# Nanobody design review: a Mucorineae DOMON domain-containing protein

The target is a DOMON domain-containing protein from Mucorineae.

Target sequence: MKYLFLLPFLMFVSAFCVYNDSEEVSFYIHQQPSNRGANVFKAFKRESLKPGQNACCPYTTYDCAEHTSQEEIITLRLKTQHPSGHYDFFFEVSFPAGGWIQFTGKEDSIRAYAYDAHGQSVDYAFTESSNTLIE

Starting nanobody, numbered sequentially along the chain: EVQLVESGGGLVQPGGSLRLSCTASGMTFGLYTMGWYRQAPGNQRELAATINSFRATKYADSVKGRFTISRDKNTVYLQMNSLKPEDTAVYYCHLLLRRSPGPDEDYWGQGTQVTVSS

Co-folded model of the target and the binder:
Amino acid sequence: MKYLFLLPFLMFVSAFCVYNDSEEVSFYIHQQPSNRGANVFKAFKRESLKPGQNACCPYTTYDCAEHTSQEEIITLRLKTQHPSGHYDFFFEVSFPAGGWIQFTGKEDSIRAYAYDAHGQSVDYAFTESSNTLIE
Amino acid sequence: EVQLVESGGGLVQPGGSLRLSCTASGMTFGLYTMGWYRQAPGNQRELAATINSFRATKYADSVKGRFTISRDKNTVYLQMNSLKPEDTAVYYCHLLLRRSPGPDEDYWGQGTQVTVSS
Repeated sequence: MKYLFLLPFLMFVSAFCVYNDSEEVSFYIHQQPSNRGANVFKAFKRESLKPGQNACCPYTTYDCAEHTSQEEIITLRLKTQHPSGHYDFFFEVSFPAGGWIQFTGKEDSIRAYAYDAHGQSVDYAFTESSNTLIE
Repeated sequence: EVQLVESGGGLVQPGGSLRLSCTASGMTFGLYTMGWYRQAPGNQRELAATINSFRATKYADSVKGRFTISRDKNTVYLQMNSLKPEDTAVYYCHLLLRRSPGPDEDYWGQGTQVTVSS
């Protein structure tokens, strides 16, 4: 069960989610095709996930998780937009398809917290990428 | 174990330039912020510049416009231009590793001397 701040929507969410609880940073997010179906027109994508927003993708569909498993690792490519400027660097973050990742803090003190489908805090992979974003 | 290797200090005349570098190794996950703190004799250690995983930077007012921090993966550089005698200090590389799960971890380099003198 995912923990949601909006209690009326605290239902069993069979999805991975990204929560932007940062104060100032927006995220471009695009899921990598290696851990989802090959349909690029249905790939999980957000042009700008603004502070206070969240977005989810149901792992029960191949569009979001190749094996429709809450335990499989999904990878998102992201780019940030900061109040101080725009940085043209891509990063990859990986976490369980039934879990979520939460970004918090100010531009210079961003933190991330990742959780699995059971709400347990987990390590997440985070690496810098120079690869072209896959549509 | 995270390790920090610093280089680039030295003696320079006022108005000159130096470039410090610091390479971090031993991190496997998480977000981290790297930067430089400096300590002059008799003073407390103070922030000079930081850069995080997303390339957001922060500068002390005393160095803004003269110092530029940059980052190439696990290596950070501090380009120090228009150096003044007041910039004389030991410069310490710092890495703040934001763990999840687990507590945040701070790592410090051994320090490199920067001396600005005629």

All structures and effects on binding are computed by a model, not measured.

Candidate 1. With F54N, R55S and D104E, the binder is predicted to hold the target far less firmly, and no reliable pose emerges. In the starting baseline, CDR2's Phe54 lies against target Thr80, Phe91, Ile110 and Phe126. Binder Arg55 and Asp104 form salt bridges with target Glu128 and Arg111, respectively. Small polar residues probably cover this largely hydrophobic surface poorly, though no single change can be blamed.

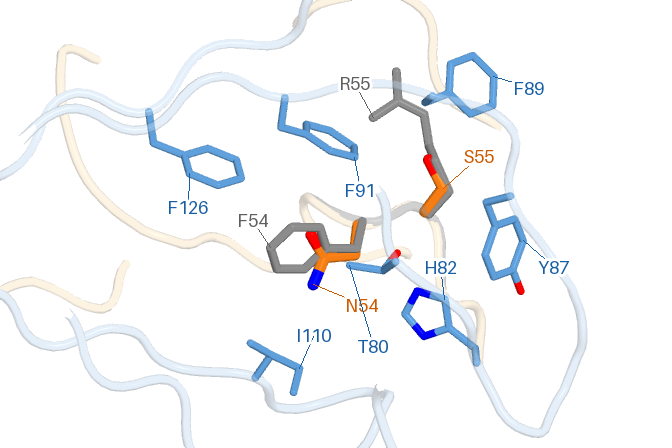
F54N and R55S laid onto the earlier pose near target Thr80, Phe91 and Ile110, with old side chains gray, new ones orange and target residues blue. In every panel, a dashed line is a polar contact in that particular model; the text goes by what most predictions agree on, which may be fewer bonds.

Candidate 2. For L31I and R99Y, predicted binding deteriorates sharply, again without a dependable pose. In the baseline, CDR1's Leu31 nestles against target Ile110, Arg111, Ala112 and Phe126, while CDR3's Arg99 pairs with target Asp123. Isoleucine branches closer to the backbone and tyrosine has no charge, so either could be responsible.

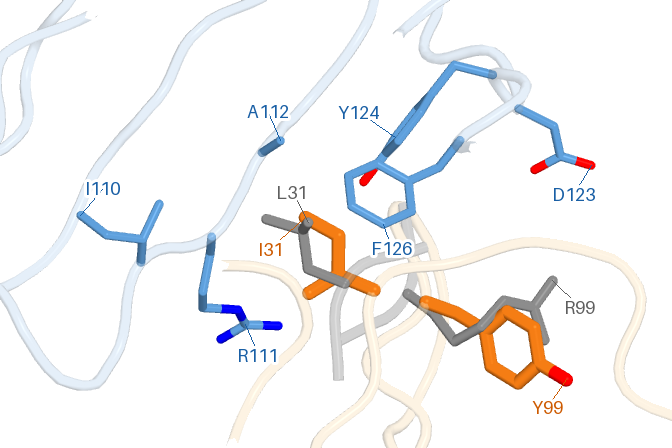
L31I and R99Y with target Ile110, Arg111, Asp123 and Phe126.

Candidate 3. With L31N, F54R and R98L in place, the modelled binder falls well short of the baseline and has no trustworthy pose. Leu98 would remove the repulsion between binder Arg98 and target Arg111. Any benefit is plausibly outweighed by placing polar groups at 31 and 54, which both face target Ile110 and Phe126.

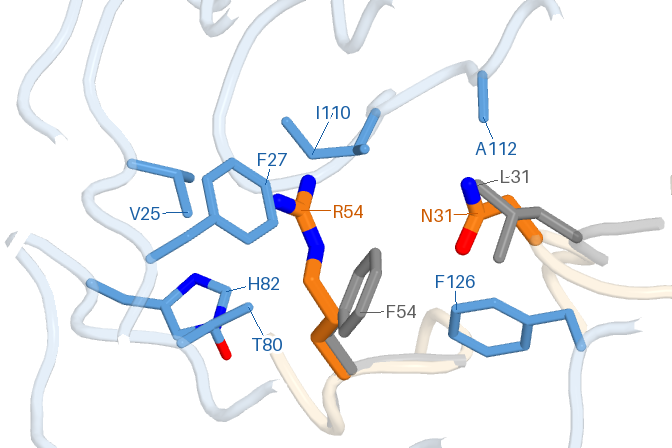
F54R and L31N laid onto the earlier pose near target Thr80, Ile110 and Phe126.

Candidate 4. The predicted affinity conferred by A56Y, R98K and P101A far exceeds the baseline's. Binder Tyr56 reaches target Asp108 as well as Glu107, the alanine's only partner. Lys98 still touches target Arg111, but the close approach of like charges is gone. Ala101 has the backbone NH that proline lacks, and its backbone now hydrogen-bonds to target Asp123. Nearby, binder Arg99 gains a hydrogen bond to target Arg111, and Ser100 bonds to target Val122 and Asp123. CDR3 seems better seated, although the credit cannot be divided. All three changes enter the baseline.

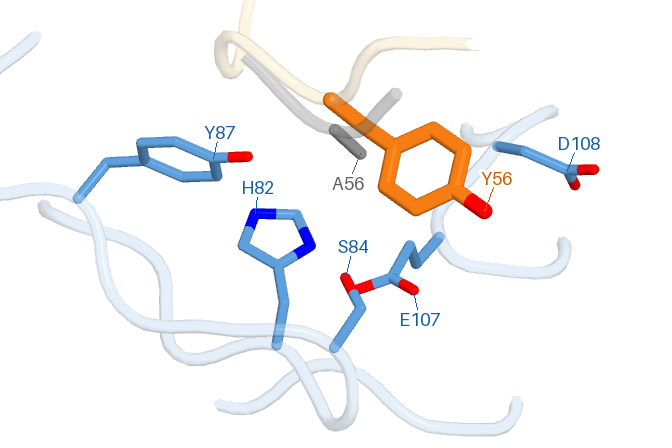
A56Y with target His82, Glu107 and Asp108.

Candidate 5. The binder with T28S, T57N and D104F is expected to bind far less avidly than the baseline, and the model cannot place it with confidence. Binder Thr28 only grazes the target and Thr57 has no stable contact. The likeliest cost is therefore the salt bridge from binder Asp104 to target Arg111, which phenylalanine cannot make.

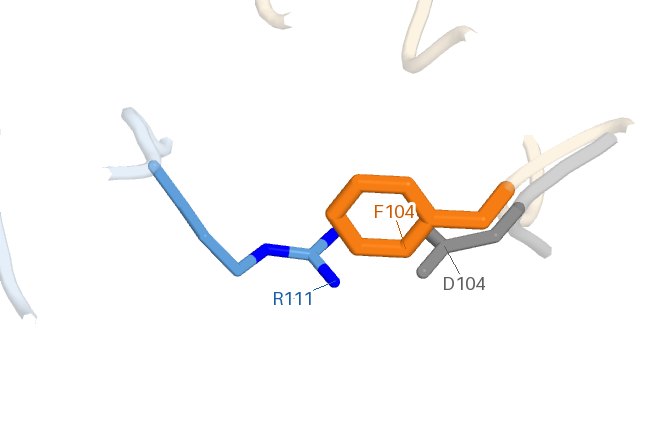
D104F laid onto the earlier pose beside target Arg111.

Candidate 6. With T28I, the binder is predicted to hold the target more firmly. Where threonine brushed target Tyr124, Ala125 and Phe126, Ile28 forms a backbone-to-backbone hydrogen bond with Phe126. Binder Phe29 gains contact with target Tyr124 and Ala125, and binder Tyr32 takes over from Ser53 and Phe54 against target Phe126. Since the new bond involves no side chain, isoleucine probably helps by positioning CDR1 along the target strand. T28I joins the baseline.

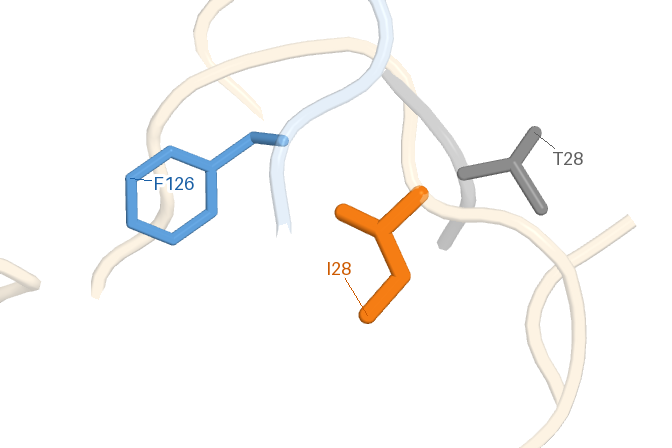
T28I beside target Phe126.

Candidate 7. For L31Y, computed binding deteriorates greatly. Tyr31 keeps the leucine's backbone hydrogen bond to target Tyr124 and its contact with Ile110, but loses Arg111 and Phe126. The bond from binder Ile28 to target Phe126 also disappears, and new CDR2 hydrogen bonds to target Asp108 and His82 do not compensate. This single change suggests a site that fits leucine closely, where a larger ring displaces CDR1.

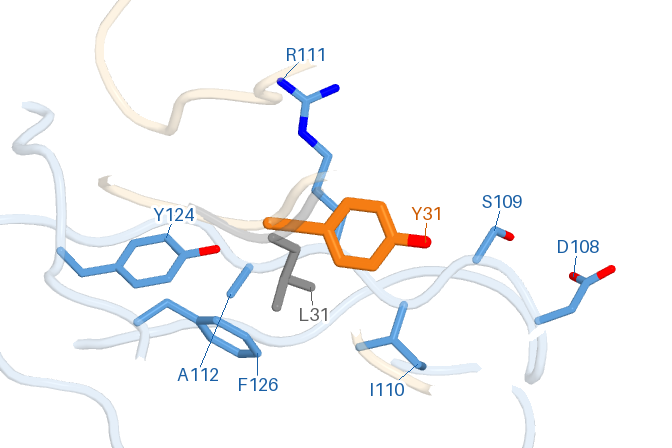
L31Y with target Ile110, Arg111, Tyr124 and Phe126.

Candidate 8. With F29E and F54V in place, the binder appears in the model to roughly match the baseline. Glu29 gives up target Tyr124 and Ala125 and puts a negative charge beside Asp123. Val54 keeps target Thr80 and Ile110 and makes a backbone hydrogen bond to His82, but loses Val25, Phe27, Phe89 and Phe91. The contacts do not explain why this costs so little, though valine does keep position 54 hydrophobic. Neither change is retained.

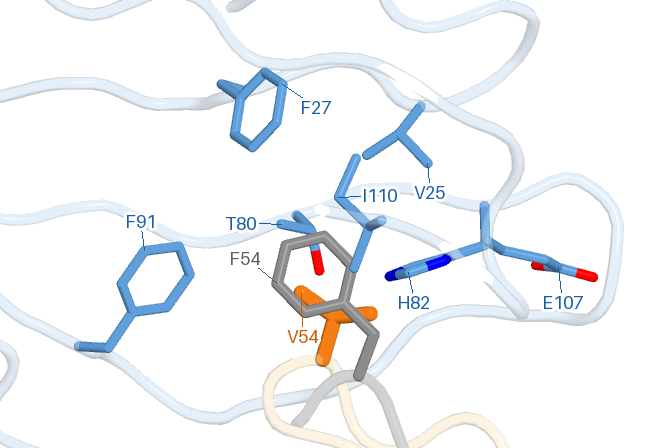
F54V with target Phe27, Thr80, His82, Phe91 and Ile110.

Candidate 9. The predicted affinity conferred by R55F and K98W trails the baseline's. Binder Phe55 rests against target Phe89 and Glu128 but cannot replace the arginine's salt bridge to Glu128. Trp98 touches target Arg111, as lysine did. CDR1 loses its backbone bond to target Phe126 and the contacts of Phe29 with target Tyr124 and Ala125. The lost polar partner, the bulk at 98 or both may be responsible, and the baseline stands.

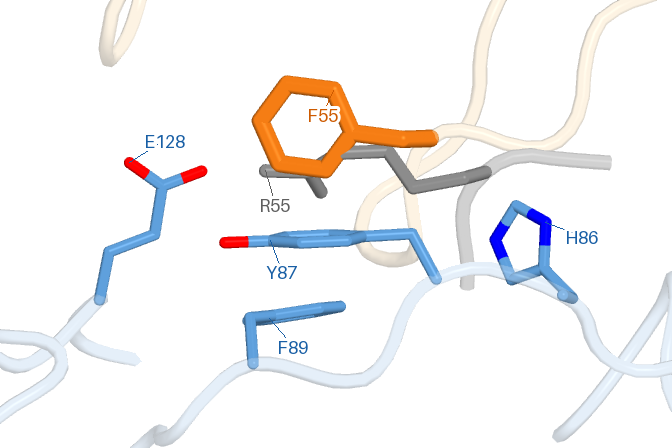
R55F with target Tyr87, Phe89 and Glu128.

Candidate 10. The binder with R55Y and E105P is expected to bind more avidly than the baseline. Tyr55 lies against target Tyr87, Phe89 and Glu128, and replaces the salt bridge to Glu128 with a hydrogen bond. A ring with a hydroxyl plausibly suits this mix of aromatic and acidic neighbors, and Phe55 lacked that hydroxyl. Binder Asn52 shifts its hydrogen bond from the backbone of target Glu107 to that of Asp108, and binder Tyr56 gains target His82. Position 105 has no stable target contact before or after, but proline could shape CDR3, so tyrosine cannot take sole credit. Both changes enter the baseline.

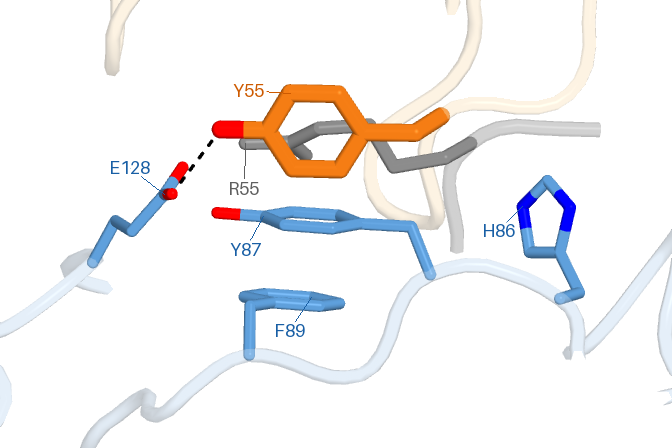
R55Y with target Tyr87, Phe89 and Glu128.

Candidate 11. With I28T, F54Y and Y56K, the binder is predicted to hold the target much less firmly, with no reliable pose. I28T undoes an earlier gain. Tyr54 adds a hydroxyl where the baseline's phenylalanine meets target Phe27, Thr80, Phe89, Phe91 and Ile110. Lys56 might seem suited to target Glu107 and Asp108, but it removes a ring that contacts both, along with His82 and His86, and that hydrogen-bonds to Glu107.

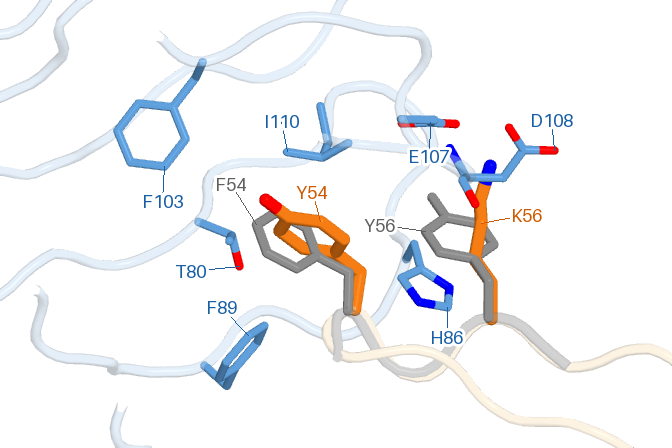
F54Y and Y56K laid onto the earlier pose near target His86, Phe89, Glu107 and Asp108.

Candidate 12. For S53G, F54Y and Y56K, predicted binding deteriorates steeply, and the pose is again uncertain. Glycine removes the binder's Ser53 side chain next to target Phe126 and may loosen CDR2. Because Ile28 is intact here, suspicion falls on the F54Y and Y56K pair shared with candidate 11, though their effects cannot be separated.

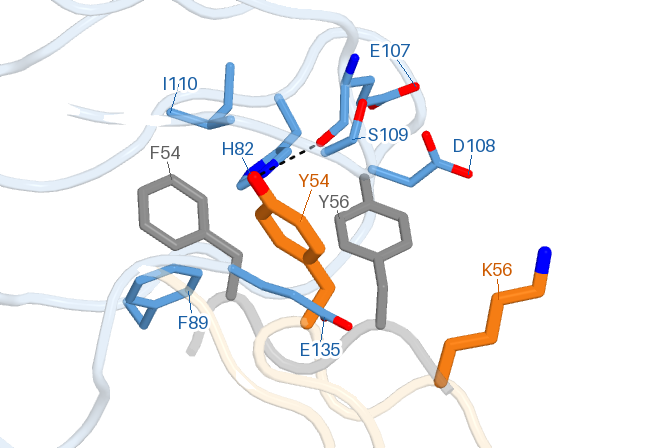
F54Y and Y56K with target His82, Phe89, Glu107, Asp108 and Ile110.

Candidate 13. With R99Y in place, the modelled binder greatly underperforms the baseline. Tyr99 still touches target Asp123, but loses both the salt bridge to it and the backbone hydrogen bond to target Arg111. Binder Ser100 trades its bond to target Ala114 for one to Ser121, and Ile28 loses its bond to target Phe126. Arginine's charge probably anchors CDR3 and helps keep CDR1 aligned. This change alone could account for candidate 2.

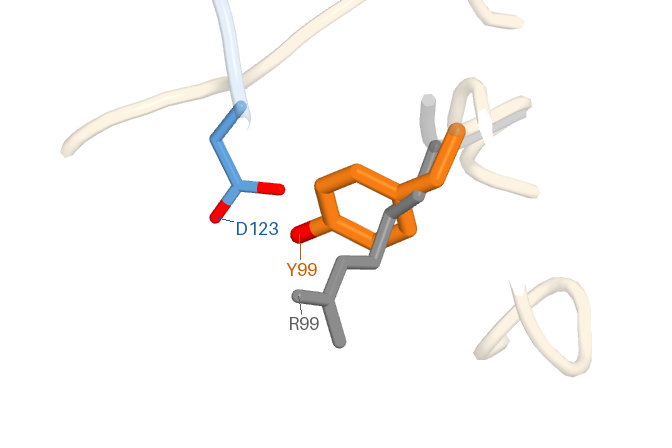
R99Y beside target Asp123.

Candidate 14. The computed affinity conferred by S53P, K98M and R99Y trails the baseline's by a wide margin. Binder Pro53 leaves target Phe126 and only skims Phe89. Met98 makes firmer contact with target Arg111 than lysine did, but Tyr99 again lacks the salt bridge to target Asp123, and CDR1 loses contacts with target Ile110, Ala125 and Phe126. Since R99Y is costly by itself, little can be concluded about the other two changes.

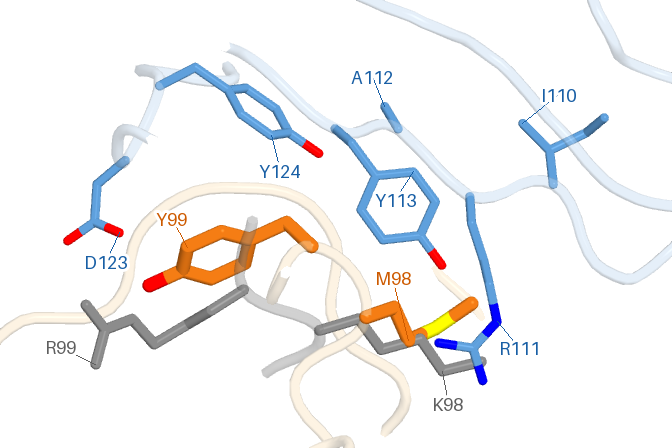
R99Y and K98M with target Arg111, Tyr113 and Asp123.

Candidate 15. The binder with M27L, F29I and S100D is expected to bind far less avidly than the baseline. Leu27 loses methionine's faint contact with target Ala125, and Ile29 no longer reaches that residue either. Asp100 keeps target Tyr113 but loses the serine's contact with Tyr124 and its hydrogen bonds to Ala114, Val122 and Asp123. A carboxylate cannot donate hydrogen bonds as a hydroxyl does and may be repelled by Asp123, making S100D the leading suspect. The bond from binder Ile28 to target Phe126 is also lost.

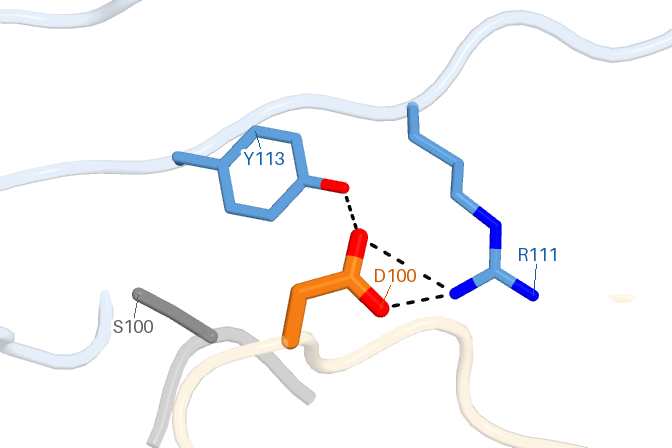
S100D near target Arg111 and Tyr113, with the old binder laid onto the new pose.

The best design is candidate 10, which carries T28I, R55Y, A56Y, R98K, P101A and E105P. It is predicted to bind far better than the starting nanobody, and its modelled interface is confident.

Final sequence: EVQLVESGGGLVQPGGSLRLSCTASGMIFGLYTMGWYRQAPGNQRELAATINSFYYTKYADSVKGRFTISRDKNTVYLQMNSLKPEDTAVYYCHLLLKRSAGPDPDYWGQGTQVTVSS

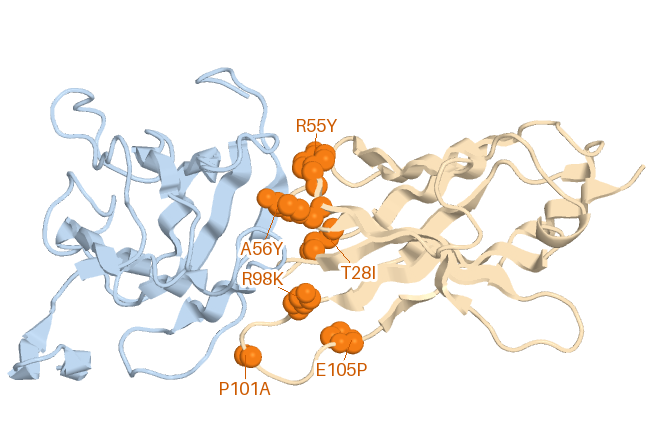
The final complex, with the target pale blue, the binder pale orange and side chains that differ from the start shown as orange spheres.

In CDR1, the predictions favor backbone pairing with target Tyr124 and Phe126, supported by isoleucine at 28 and leucine at 31. The bond from Ile28 to target Phe126 is missing in every weaker candidate after its introduction that still has a reliable pose.

In CDR2, they favor a hydrophobic side chain at 54 against target Thr80, Phe91 and Ile110. Phenylalanine covers more of this patch, though valine is tolerated alongside F29E. Tyrosines at 55 and 56 supply ring contact and hydrogen bonds to target Glu128 and Glu107, respectively.

In CDR3, they favor Arg99 opposite target Asp123, Asp104 opposite target Arg111, a small hydrogen-bond donor at 100 and a free backbone NH at 101.

The clearest changes to avoid are tyrosine at 31 or 99, each predicted to be very costly alone. Polar groups at 54, lysine at 56, aspartate at 100 and replacement of Asp104 also fare poorly in the model, but only in combinations, so those warnings are less certain.